# Mutational analysis of a minibinder against a DUF3168 protein

The target is a DUF3168 domain-containing protein from Actinomycetes.

Target sequence: MRAHMEAVKALLAPLGRDVWFIDVPEGRPIAYPYIILWSSTGRMISETLCGTQSDLDDLLGVTCVGVSPEAVWSVSSLVRAALIDKHPQVDGRYVAELRLYDSQNVQADGDVTLPNSNRHPYFGVDLYSLRSTPA

Starting binder sequence: HSDEFLTGRESVLRLILINIFNNFKLQGIKRENAKDLLEFMEEIEKKAKKKGYKKVYKLAKKYKKEVEKVLQ

All structures and outcomes described here are computed predictions, with no binding measurements behind them.

1. N19Q is predicted to be neutral. In the binder's first helix, Asn19 rests against target Trp38 and hydrogen-bonds to target Thr63. Glutamine carries the same amide on a longer arm and makes both interactions, which probably explains the tolerance. The starting design remains the parent sequence.

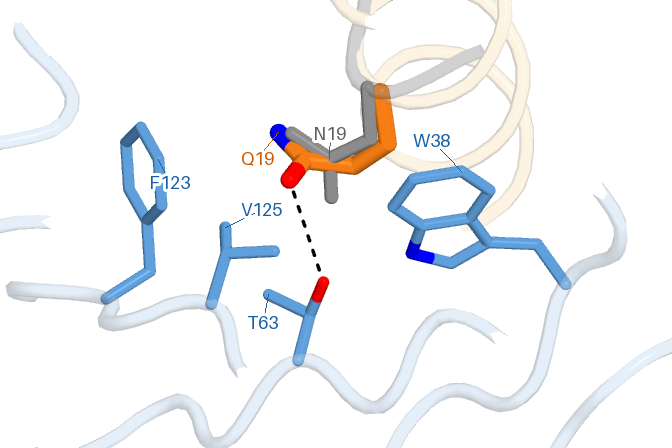
N19Q is shown with the old side chain in gray, the new one in orange, and target Trp38, Thr63, Phe123 and Val125 in blue. Here and below, any dashes link polar atoms that lie close in one sampled model; the discussion ignores those that don't recur across predictions.

2. V12R ranks about level with the parent sequence and is not adopted. Val12, in the first helix, meets a hydrophobic target patch of Trp20, Val24, Ile30, Tyr34 and Ile36. Arginine retains Trp20, Tyr34 and Ile36, perhaps through its aliphatic stem, while binder Leu6 and Ser11 lose contact with target Val112.

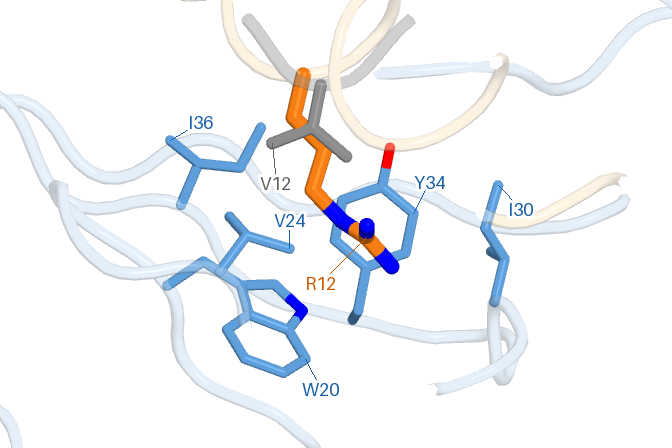
V12R is shown with target Trp20, Val24, Ile30, Tyr34 and Ile36.

3. V12Y+E39W is predicted to be tolerated, leaving the parent sequence unchanged. Tyr12 keeps target Trp20 and Ile36 and trades valine's other contacts for a hydrogen bond to the backbone of target Phe21. In the second helix, Trp39 reaches target Ser46, where Glu39 had no lasting partner.

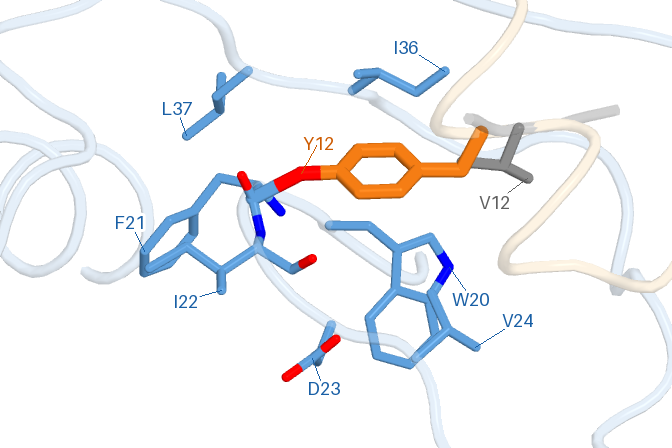
V12Y appears among target residues including Trp20, Phe21 and Ile36.

4. I20L leaves the ranking essentially unchanged and is set aside. Leucine preserves this first-helix position's contact with target Trp38 and adds target Met44, while binder Leu6 leaves target Val112. Either branched aliphatic side chain seems to suit this nonpolar surface.

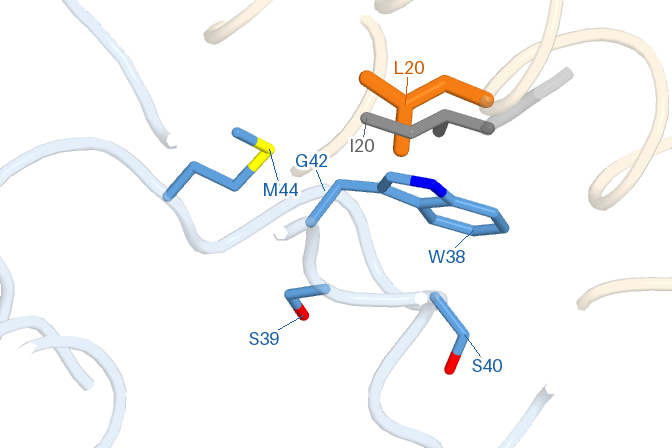
I20L is drawn beside target Trp38, Ser39, Ser40, Gly42 and Met44.

5. S11D is predicted to be advantageous, and the variant becomes the parent sequence. Both side chains at this first-helix position touch target Val112, so the local contact does not explain the gain. The binder shifts, however: its Asn19 and Asn23 reach target Val125 and Leu127, respectively, and its Gln27 hydrogen-bonds to target Tyr101. Binder Leu6 and Leu15 give up target Val112 and Ile36.

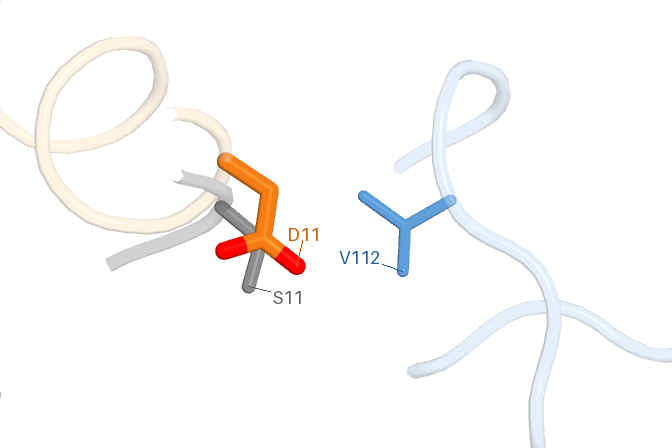
S11D is shown next to target Val112.

6. K51W is predicted to be neutral and is not retained. Lys51, in the second helix, forms a salt bridge with target Glu26, whereas tryptophan finds no stable partner. The binder repositions, bringing its Phe5 against target Tyr32, Val67 and Leu114 while losing contact with target Val125 and Leu127. The salt bridge may be dispensable, or the new packing may compensate.

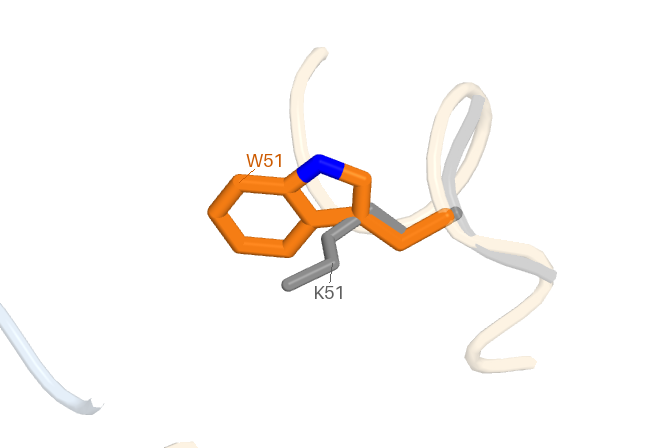
K51W is shown with the old binder overlaid on the new pose and no target residue near enough to draw.

7. With L13S the modelled interface deteriorates, so leucine stays. Leu13, in the first helix, only grazes target Ile22 and Asp23, and serine makes no persistent contact. Binder Gln27 also loses its hydrogen bond to target Tyr101. Since little direct contact is at stake, the small polar serine may instead weaken the helix or the binder's own packing.

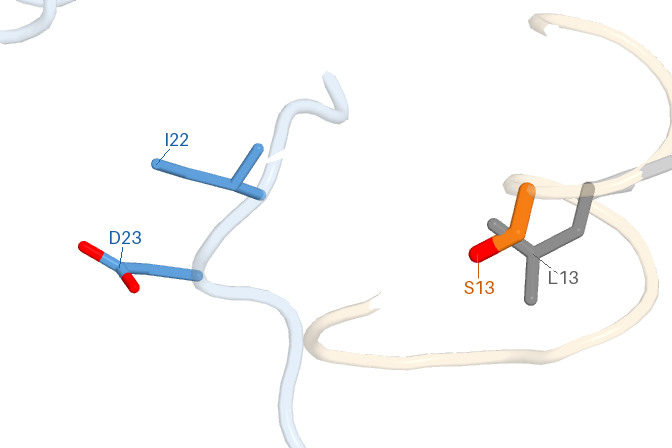
L13S is drawn with target Ile22 and Asp23.

8. Q27R+E43Y ranks better, and both mutations join S11D in the parent sequence. In the first helix, Gln27 contacts target Leu59 and Tyr101, whereas the positively charged Arg27 forms a salt bridge with target Asp102. In the second helix, the unengaged Glu43 becomes a tyrosine lying against target Ile22 and Ile45, nonpolar partners suited to a ring. The binder shifts, and its Asn33 gains a hydrogen bond to target Arg43. Either mutation, or both, could supply the benefit.

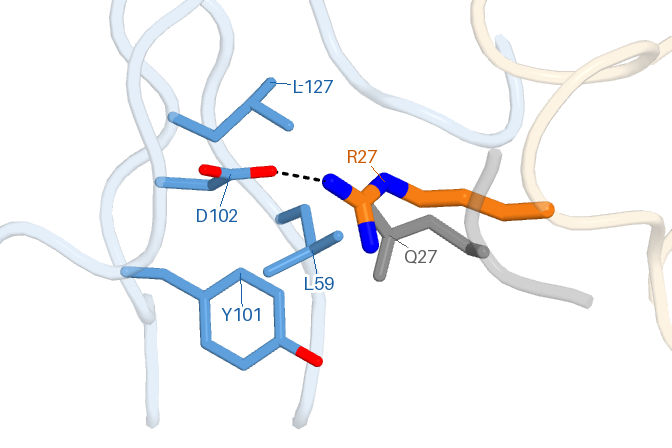
Q27R is shown with target Leu59, Tyr101, Asp102 and Leu127.

9. V12M+I16V is predicted to be deleterious and is discarded. In the first helix, Met12 keeps target Trp20, Ile30 and Tyr34 but loses Ile36, while the shorter Val16 keeps target Ile36 but loses Phe21. Binder Leu15 also leaves target Ile36. Thinner hydrophobic packing is a plausible cause, although the two mutations cannot be separated.

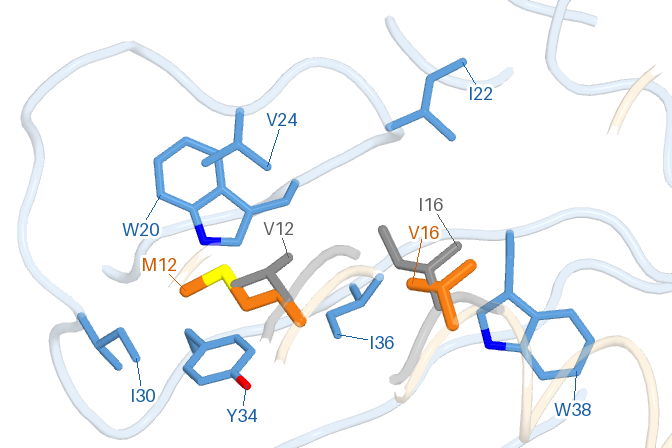
V12M+I16V appears among target residues including Trp20, Ile30, Tyr34 and Ile36.

10. R9F+F40I ranks worse, and the parent sequence stands. Arg9, in the first helix, lies along target Val24, Pro25 and Glu26 and hydrogen-bonds to the Pro25 backbone. Phenylalanine has no side-chain donor and loses Pro25 altogether. In the second helix, Ile40 keeps the contacts of Phe40 with target Gly42, Met44 and Ile45 and adds Ile22. Nearby, however, the hydrogen bonds from binder Asn33 to target Arg43 and between the backbones of binder Leu37 and target Thr41 disappear, which may contribute.

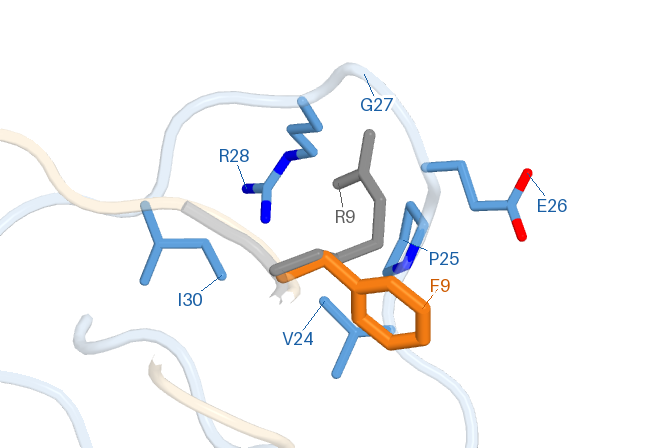
R9F is shown beside target residues including Val24, Pro25 and Glu26.

11. L6R+R9Y is predicted to be damaging and is not kept. In the binder's N-terminal loop, Arg6 retains leucine's contacts with target Pro29 and Ala31 and adds Ile30. Tyr9 preserves the contacts of Arg9, also reaches target Ile30, and hydrogen-bonds to the backbone of target Arg28. These local gains may be outweighed in the second helix, where Asn33 and Leu37 again lose their hydrogen bonds to the target.

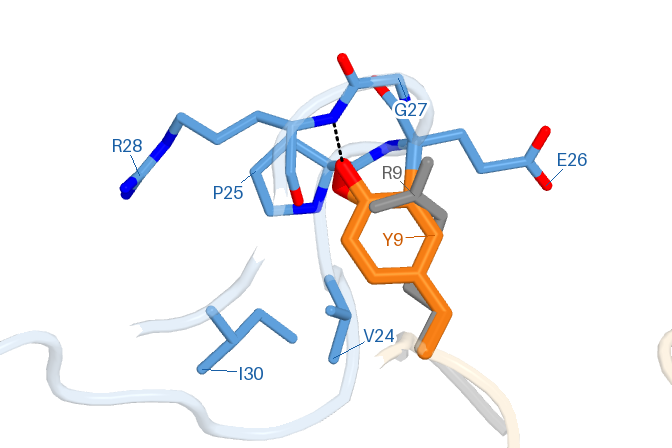
R9Y is drawn with target Val24 through Arg28 and Ile30.

12. The modelled interface deteriorates with L15F+K51Y, which is rejected. In the first helix, Phe15 keeps leucine's contacts with target Ile36, Val65 and Phe123 and adds Thr63 and Asp109, but binder Val12 loses target Ile36. Tyr51 gives up the salt bridge to target Glu26. Because K51W loses that bridge without penalty in an earlier parent sequence, crowding by Phe15 is a reasonable but unproven explanation.

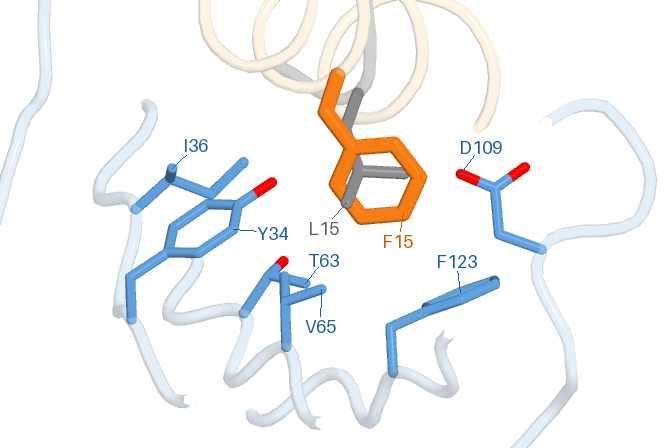
L15F is shown with target Tyr34, Ile36, Thr63, Val65, Asp109 and Phe123.

13. L37F is predicted to be deleterious, so the parent sequence is retained. Leu37, in the second helix, sits against target Thr41, and their backbones share a hydrogen bond. Phenylalanine loses that bond and only brushes target Thr41 and Gly42, while binder Phe40 parts from Gly42. The bulky ring probably hinders the close approach that backbone pairing requires.

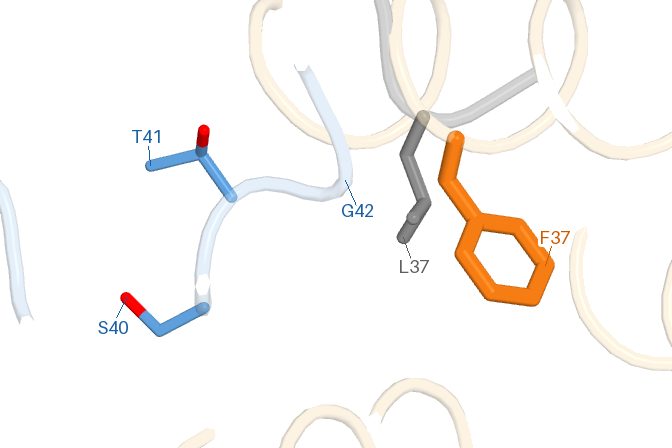
L37F appears beside target Ser40, Thr41 and Gly42.

14. R27H+L37I ranks worse and is not carried forward. His27 touches target Tyr101 and hydrogen-bonds to target Asp102, but this shorter, mostly uncharged side chain does not reproduce arginine's salt bridge. Ile37 still touches target Thr41, without the backbone bond. The binder shifts, and its Asn33 loses target Thr41 and Arg43. Either mutation could be responsible.

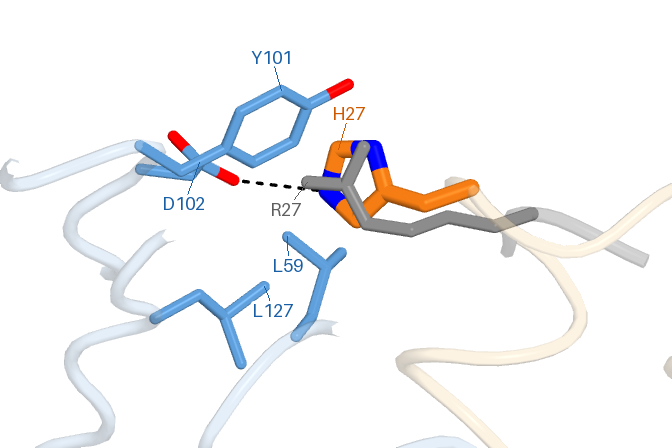
R27H is drawn with target Leu59, Tyr101, Asp102 and Leu127.

15. R9Y+Y43H is predicted to be damaging, and the parent sequence stays. Here Tyr9 keeps target Val24 and Glu26 but hydrogen-bonds to the backbone of target Ile22 instead of Pro25. The smaller, more polar His43 retains target Ile45 and loses Ile22. Reduced nonpolar coverage may matter, as may the loss of hydrogen bonds from binder Asn33 and Leu37.

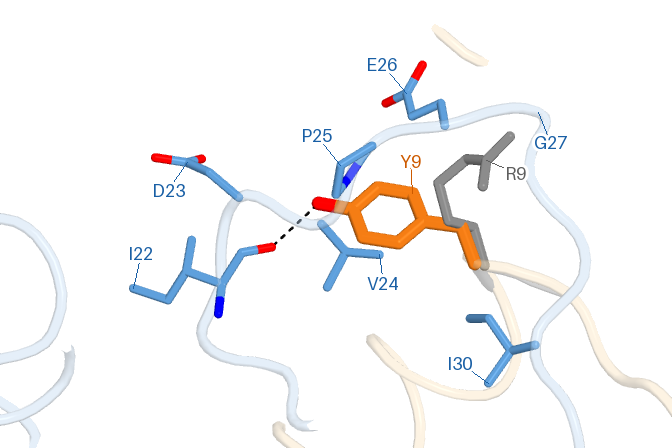
R9Y is shown among target residues including Ile22, Val24, Pro25 and Glu26.

16. T7K+L37I ranks worse and is dropped. Thr7, in the N-terminal loop, pairs its backbone with target Ile30 and nestles against target Ile30, Tyr32 and Tyr34. Lysine holds none of these, perhaps because a long charged side chain fits this surface poorly. Ile37 again lacks the backbone bond to target Thr41, suggesting that branching near the backbone is unsuitable, although neither mutation is tested alone.

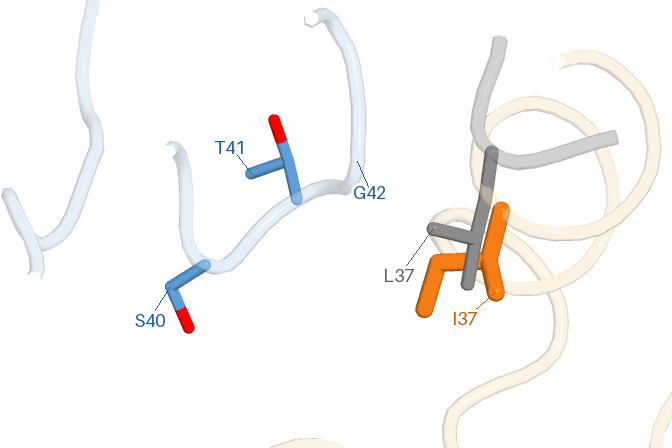
L37I is shown next to target Ser40, Thr41 and Gly42.

The best design overall is variant 8, which carries S11D+Q27R+E43Y. It ranks far better than the starting design, and its interface is predicted with confidence.

Final binder sequence: HSDEFLTGREDVLRLILINIFNNFKLRGIKRENAKDLLEFMEYIEKKAKKKGYKKVYKLAKKYKKEVEKVLQ

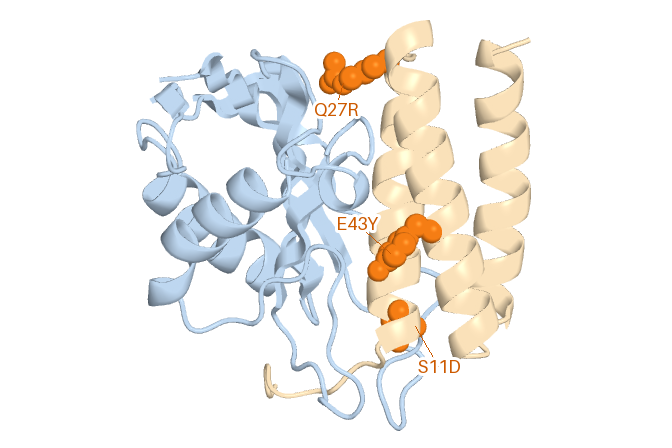
The final complex is shown with the target in pale blue, the binder in pale orange, and the S11D+Q27R+E43Y side chains as orange spheres.

Against this target, the predictions favor a first helix that lays aliphatic side chains at positions 12, 15, 16 and 20 across target Trp20, Ile36, Trp38 and Phe123, with an amide at position 19 for target Thr63. Position 12 also tolerates arginine, and position 20 leucine, in the starting design. Around this core, binder Arg14 pairs with target Asp109 and Asp111, and binder Arg27 with target Asp102. Aspartate is preferred to serine at position 11, for reasons that remain unclear.

The favored second helix presents Phe40 and Tyr43 to the nonpolar surface around target Ile45, Leu37 to target Thr41, and the polar Asn33 and Asp36 to target Arg43. Every variant made from the final design loses the hydrogen bonds of binder Asn33 and Leu37 and ranks worse, suggesting that these bonds mark a well-seated helix. The predictions argue against serine at position 13 and phenylalanine at position 37. With less certainty, because the evidence comes from paired mutations, they also discourage isoleucine at position 37, aromatic replacements for binder Arg9 or Leu15, and lysine in place of binder Thr7, which together with Phe5 ties the N-terminal loop to the target backbone.